# Mutating a nanobody against a helical site on a DUF1844 protein

The site on this bacterial DUF1844 domain-containing protein posed a mixed chemical problem. Its helices placed aliphatic and aromatic side chains beside acidic and basic ones, so a binder had to cover nonpolar surface while accommodating charges of both signs.

Target sequence: MQSYALSAAECTLLHQAAGMAGDRLSRHENDAGVRVMETLIAQLETQPAKVRLSELQREVLGKMLMNISYDLLQADEDGQSALAETLAERLFEDEQGETE

Starting nanobody: QVQLQESGGGLVQAGGSLRLSCAASGNLISRLAMGWYRQAPGKEREFVASISDKGSTDYADSVKGRFTISRDNAKNTVYLQMNSLKPEDTAVYYCAVSFGFGPGPGLDFDYWGQGTQVTVSS

The predicted pose of the binder on its target:
Amino acid sequence: MQSYALSAAECTLLHQAAGMAGDRLSRHENDAGVRVMETLIAQLETQPAKVRLSELQREVLGKMLMNISYDLLQADEDGQSALAETLAERLFEDEQGETE
Amino acid sequence: QVQLQESGGGLVQAGGSLRLSCAASGNLISRLAMGWYRQAPGKEREFVASISDKGSTDYADSVKGRFTISRDNAKNTVYLQMNSLKPEDTAVYYCAVSFGFGPGPGLDFDYWGQGTQVTVSS
């Protein structure tokens, strides 16, 4: 588990990413994964300053943030696209999170 | 955007070999799973092979031992080496990229190339 400091904008992107991850996990009948994402979504709805993520959650959310980044770039939302990409890079890299 | 360009298709005799290439463009492509699907006339698109961002591979039973998927992240390129080709391998081969996670043919693939024709004559 690692802790990540979040801006309000990053929290919004991560909330969206968790929703997208839950949808994919539901399509593949991974009920345990869906429950993990539902718990994370509930936490993010409080707009926390920090979030704790496991290595698996970081990989899953990082990939969903890349999906978001590409969708935003296609919509000419370059600033938000770059923010999503940067957040994805943070989740892929162990060195940028807080230790437990 | 992810843009995918397949190459290397063509006409080959049964027992022959072809190597397909797919060049991908976009940010952080090395973090995505890539794969190949094929579609023969009158049939549904079917999974052929996938390779994860960590290099883990999966194959359809019909191609195991004959086809090899690999990737070169420096070039953002995925390859499909096809050996011992059979007429049943005749199809349009599509390169694909997935933001999905987990192993195997159950990955949801999000971006697709235009396809390259492979024709295997008897």

All structures were predicted, and all binding changes were computed from the modelled interfaces rather than measured. Numbering is sequential along each chain and follows no antibody scheme.

In the starting model, the binder's CDR1 lay against target M66, Y70, E85 and F92, and its CDR2 paired with the charges of target E59 and K63. CDR3 reached from target R24 and H28 across to N67 and Y70. Each trial modified the best design so far.

## Trial 1: R31Y

Binder R31, in CDR1, rested against target F92. After R31Y, the predicted affinity for the target was much lower. No reliable binding pose emerged, leaving no contacts to explain the loss, and arginine was kept.

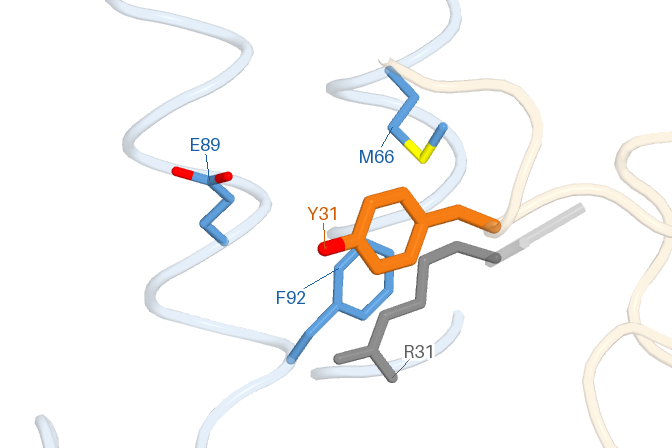
R31Y laid onto the earlier design's pose near target M66, E89 and F92, with the old side chain gray, the new one orange and target residues blue. In every panel, a dashed line is a polar contact in that particular model; the text counts only contacts that most of the models share.

## Trial 2: G100S and F101R

In the binder's CDR3, G100 only grazed target R24 and K63, while F101 sat among target A21, R24, L25, V60 and M64. The pair G100S and F101R was predicted to be affinity-reducing and was dropped. S100 remained peripheral, R101 merely brushed target L56 and K63, and the loop lost backbone hydrogen bonds to target H28 and R24. A charge probably suited the largely nonpolar pocket poorly, although the mutations were not separated.

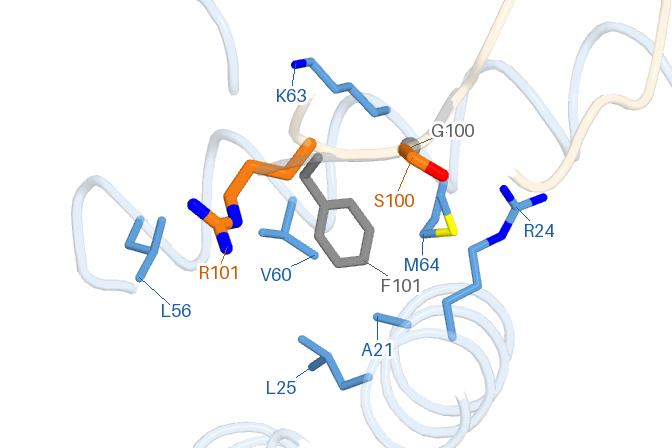
G100S and F101R with target A21, R24, L25, L56, V60, K63 and M64.

## Trial 3: N27D

Binder N27, in CDR1, hydrogen-bonded to target E85 and, through its backbone, to target Y70. The N27D form was predicted to bind far worse than the best design so far and was discarded. It could not be placed with confidence, possibly because the new carboxylate repelled E85.

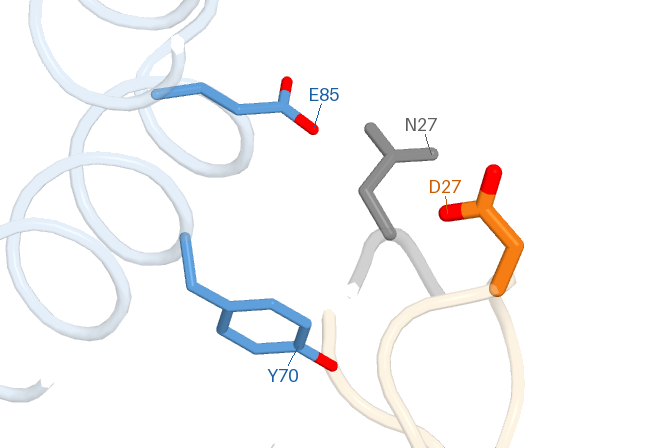
N27D with target Y70 and E85.

## Trial 4: L32N

Binder L32, in CDR1, lay against target M66. After L32N, computed affinity fell sharply, and leucine stayed. The variant had no dependable pose; a polar amide was plausibly a poor partner for methionine, which offers little to replace hydrogen bonds with water.

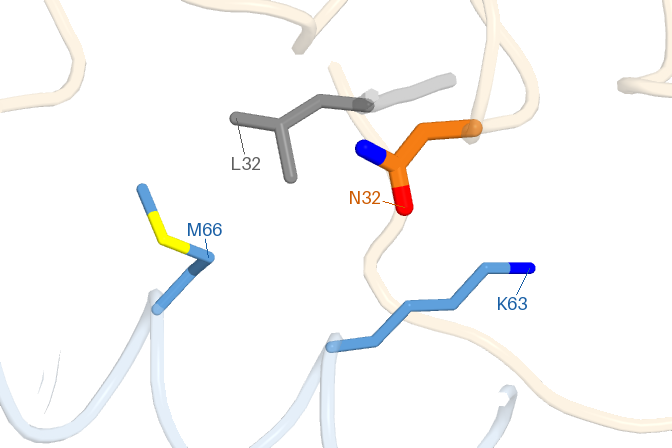
L32N with target K63 and M66.

## Trial 5: F101G

F101G removed the binder ring lodged among target A21, R24, L25, V60 and M64. The prediction classed it as affinity-reducing, and it was not retained. G101 only skimmed target H28, and binder G106 lost its hydrogen bond to that residue. New contacts from binder I29 and L32 to target Y70, and from binder Y111 to the backbone of target D71, apparently did not offset the vacated pocket.

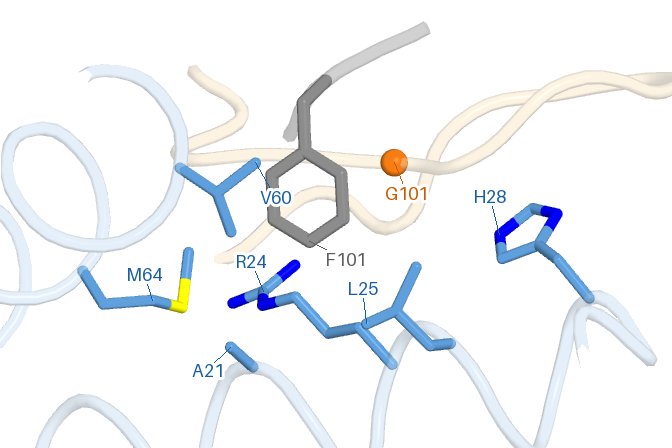
F101G with target A21, R24, L25, H28, V60 and M64.

## Trial 6: F99R and D108P

In CDR3, binder F99 contacted target M66, N67 and Y70, while binder D108 formed a salt bridge with target R27 and hydrogen bonds with R24 and H28. With F99R and D108P, modelled binding was far worse than in the best design so far, and neither was kept. No credible pose was found. Lost aromatic packing, a lost charge pair or proline's backbone constraint could each have contributed.

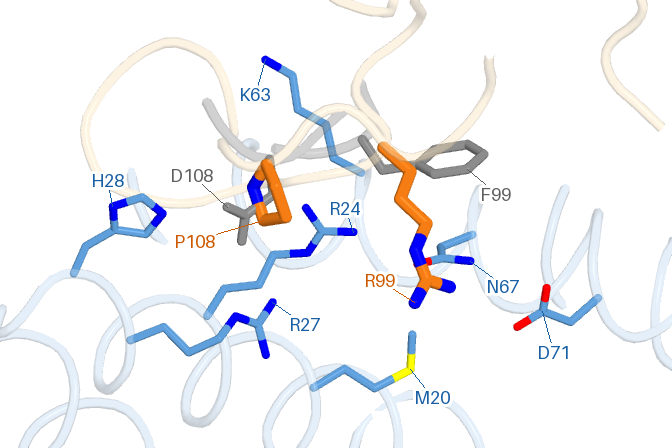
F99R and D108P laid onto the earlier design's pose, near target R24, R27, H28 and N67.

## Trial 7: G102I

Binder G102, in CDR3, had no consistent contact with the target. After G102I, predicted affinity was higher, and this variant became the best design so far. I102 settled against target L25 and H28, extending the nonpolar contact beside binder F101. The added burial probably outweighed the loss of the backbone hydrogen bond from binder D108 to target R24.

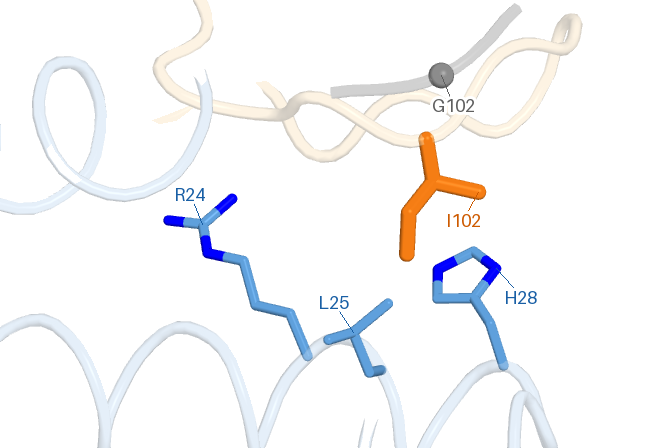
G102I with target R24, L25 and H28.

## Trial 8: G100Y

G100Y put a large ring where the binder's glycine had lightly touched target R24 and K63. It was computed to be affinity-reducing and was set aside. Y100 lay against target H28 and hydrogen-bonded to it, so the contacts did not explain the decline. The loop may have depended on glycine's flexibility.

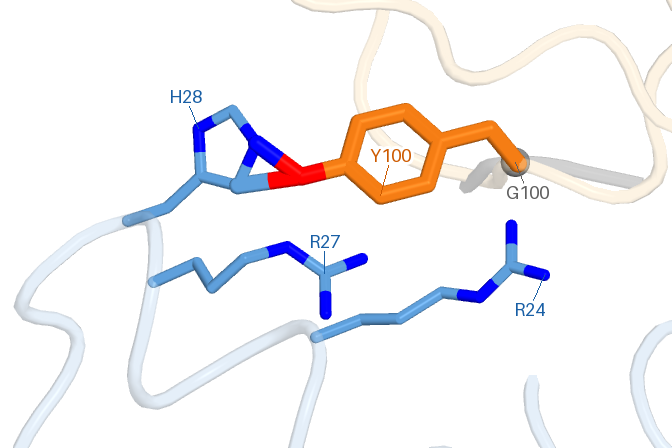
G100Y with target R24, R27 and H28.

## Trial 9: N27V and I102L

Binder N27 hydrogen-bonded to target Y70 and E85, and binder I102 contacted target L25 and H28. The form carrying N27V and I102L was predicted to perform far worse than the best design so far and was dropped. Its pose was unresolved. Either losing the amide or altering the branching at position 102 could have been responsible.

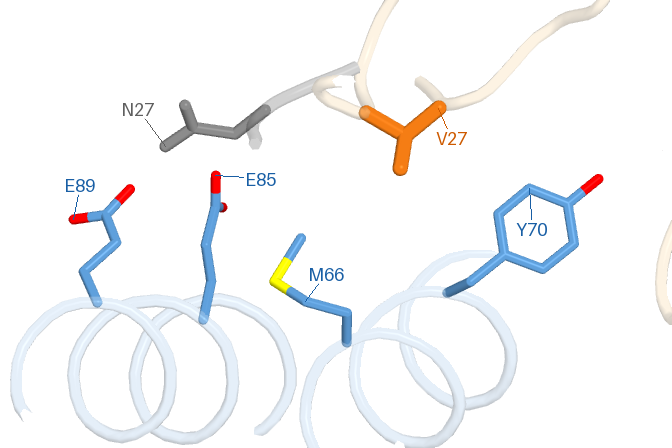
N27V with target M66, Y70, E85 and E89.

## Trial 10: L28P

Binder L28, in CDR1, now lay among target M66, E89 and F92. After L28P, expected affinity was lower, so leucine remained. P28 instead met target E85 and made a backbone hydrogen bond to Y70. Binder N27 gained contacts with target S69 and Y70, and binder D108 a hydrogen bond to target H28. This rearrangement seemingly failed to replace leucine's nonpolar packing.

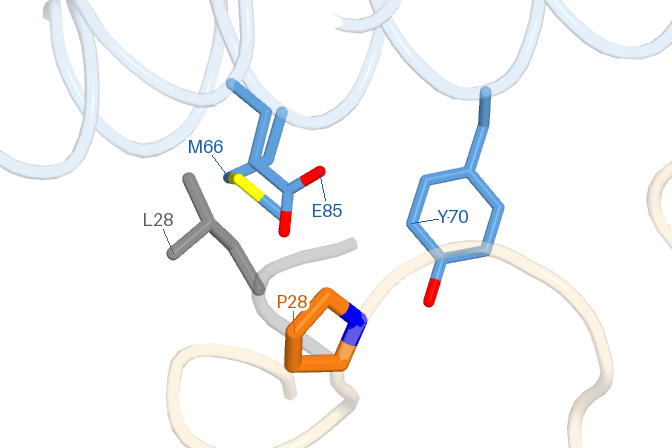
L28P with target M66, Y70 and E85, the old binder laid onto the new pose.

## Trial 11: R31Y

R31Y was applied with I102 in place, where binder R31 still leaned on target F92. It was predicted to be strongly affinity-reducing and was not adopted. As in trial 1, no trustworthy pose was available to show why.

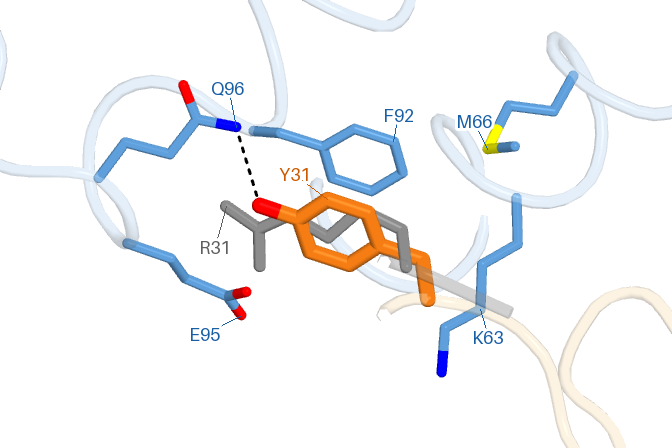
R31Y with target K63, M66, F92, E95 and Q96.

## Trial 12: F99I

F99I replaced the binder ring that covered target M66, N67 and Y70. In the prediction, this form bound far worse than the best design so far, and phenylalanine was kept. No well-defined complex resulted. Because isoleucine is also nonpolar, the ring's size or flat shape probably mattered.

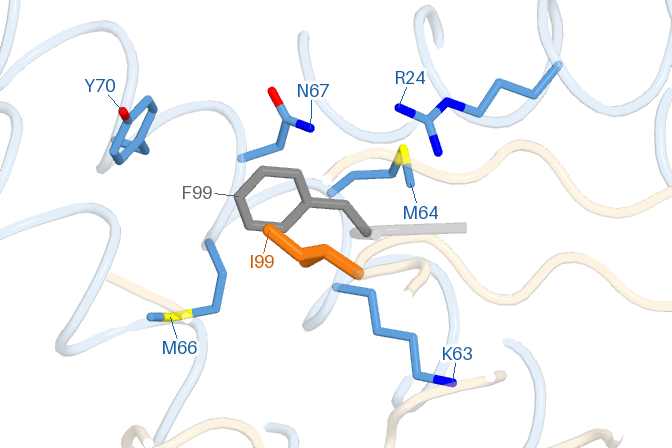
F99I with target R24, K63, M64, M66, N67 and Y70.

## Trial 13: D108Y

Binder D108 still held its salt bridge with target R27. After D108Y, modelled affinity was much lower, and aspartate stayed. Y108 made only glancing contact with target R24, suggesting that a useful charge pair had been lost with little packing in return.

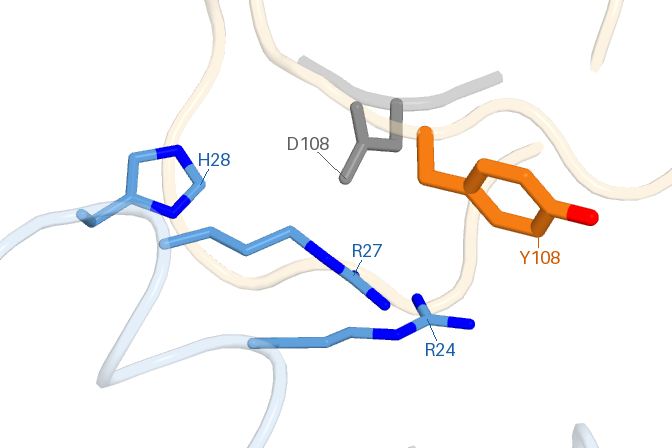
D108Y with target R24, R27 and H28.

## Trial 14: R31Y and D110Q

Binder R31 contacted target F92, and binder D110, in CDR3, formed a salt bridge with target R24. Together, R31Y and D110Q were predicted to be affinity-enhancing, and both were carried forward. Y31 kept the F92 contact and added a hydrogen bond to target E93. Q110 scarcely reached target R24 and N67, and binder N27 lost its contacts with target Y70 and E85.

Only D110Q distinguished this variant from that of trial 11, so tyrosine's acceptance apparently depended on position 110. The contacts did not explain this coupling, and D110Q was never tested alone.

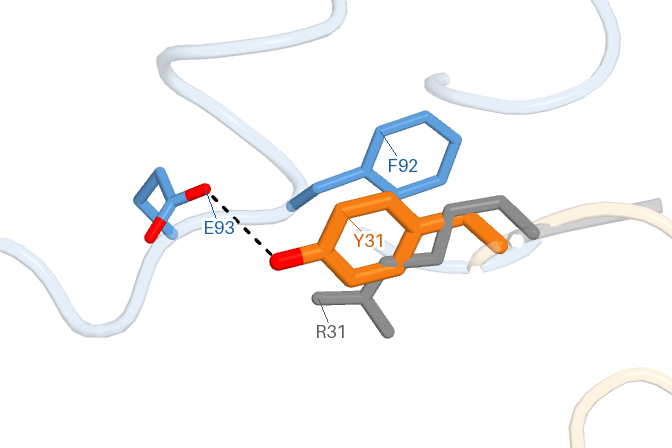
R31Y with target F92 and E93.

## Trial 15: Y31K

Binder Y31 lay on target F92 and hydrogen-bonded to E93. The Y31K form was predicted to bind on a par with the best design so far, which remained unchanged. K31 kept the F92 contact without the hydrogen bond, while binder N27 regained target Y70 and E85. These changes may have balanced, with lysine's methylene chain standing in for the ring.

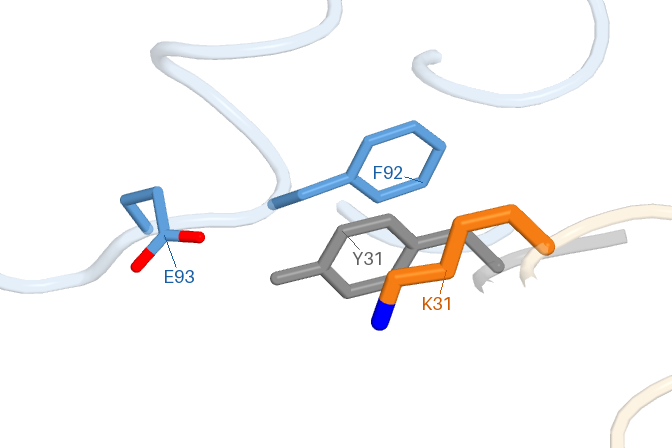
Y31K with target F92 and E93.

## Trial 16: F101Q

Binder F101 still filled the pocket formed by target A21, R24, L25, V60 and M64. After F101Q, computed affinity dropped steeply, and the mutation was discarded. Q101 only grazed target K63, binder I102 exchanged target H28 for V60, and binder Q1 left target L73. Like arginine and glycine, glutamine apparently could not reproduce the ring's burial.

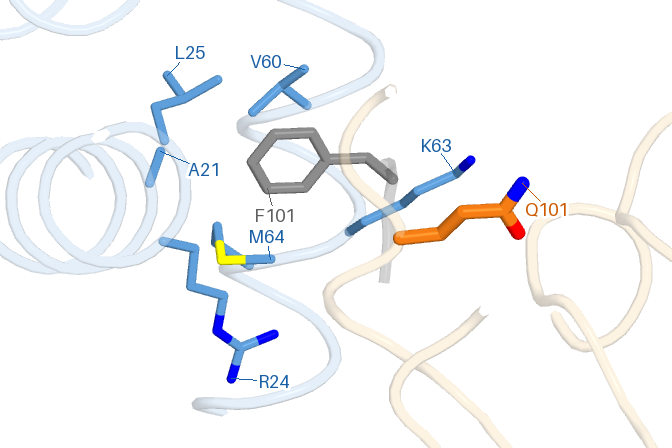
F101Q with target A21, R24, L25, V60, K63 and M64.

## Trial 17: Y111I

Binder Y111, at the end of CDR3, rested on target Y70 and Q74 and hydrogen-bonded to D71 and the Y70 backbone. Y111I was modelled as affinity-enhancing and gave the new best design so far. I111 retained only the packing against Y70. Binder V2 lost contact with that residue, while binder N27 again touched target E85. The hydrogen bonds therefore seemed dispensable, although the contacts did not clearly account for the gain.

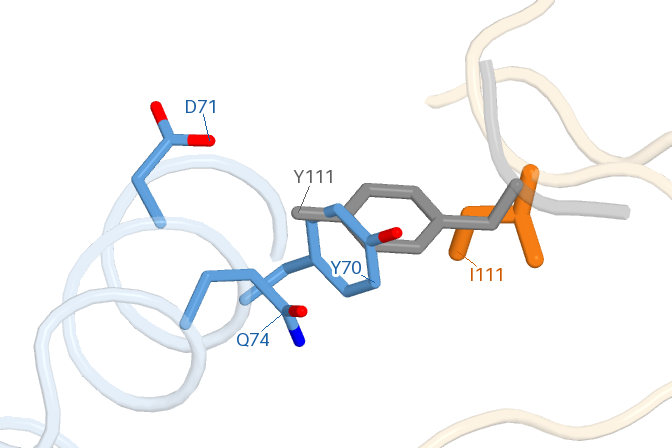
Y111I with target Y70, D71 and Q74.

## Trial 18: Y31F and F101M

Y31F removed the binder hydroxyl bonded to target E93, beside F92, and F101M replaced the ring seated near target L25, V60 and M64. This form was predicted to bind far worse than the best design so far and was dropped. It had no reliable pose. Flexible methionine may have filled the pocket poorly, but its effect could not be separated from that of Y31F.

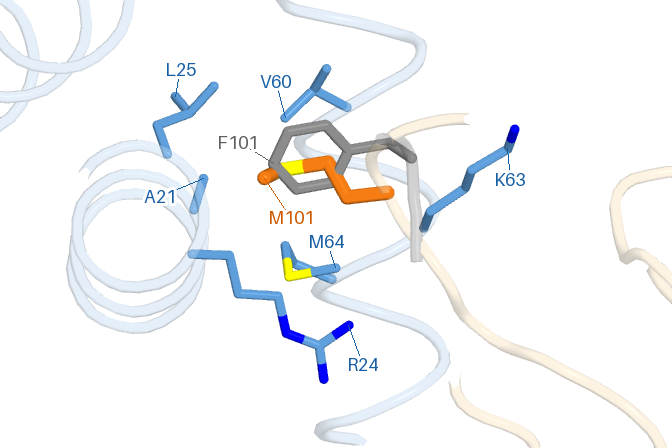
F101M with target A21, R24, L25, V60, K63 and M64.

## The final design and the target's preferences

The best design overall came from trial 17 and carried R31Y, G102I, D110Q and Y111I. Its interface was confidently modelled, and its predicted binding was far better than that of the starting nanobody.

Final sequence: QVQLQESGGGLVQAGGSLRLSCAASGNLISYLAMGWYRQAPGKEREFVASISDKGSTDYADSVKGRFTISRDNAKNTVYLQMNSLKPEDTAVYYCAVSFGFIPGPGLDFQIWGQGTQVTVSS

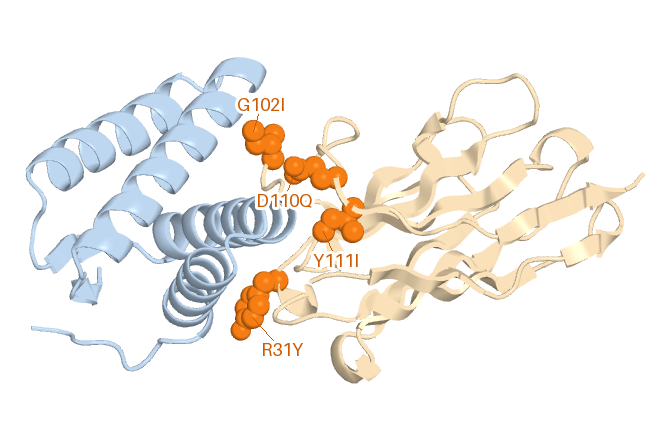
The whole final complex, with the target pale blue, the binder pale orange and side chains that differ from the start as orange spheres.

The predictions favored a nonpolar core in the binder's CDR3: F99 against target M66, N67 and Y70, and F101 in the pocket around target L25, V60 and M64. Isoleucine suited both position 102, beside target L25 and H28, and position 111, on target Y70. In CDR1, they favored L28 and L32 against target M66.

Around this core, the predictions preferred binder G100, a neutral N27 beside target E85, and an acidic D108, although its salt bridge to target R27 was absent from the final model. Binder position 31 accepted tyrosine or lysine against target F92 when Q110 was present. The salt bridges from binder D53 and K54 to target K63 and E59 persisted but were not tested.

The changes to avoid, by these predictions, were removing either core phenylalanine, replacing the CDR1 leucines with proline at 28 or a polar residue at 32, placing an acid beside target E85, adding bulky rings at 100 or 108, and introducing Y31 while D110 remained.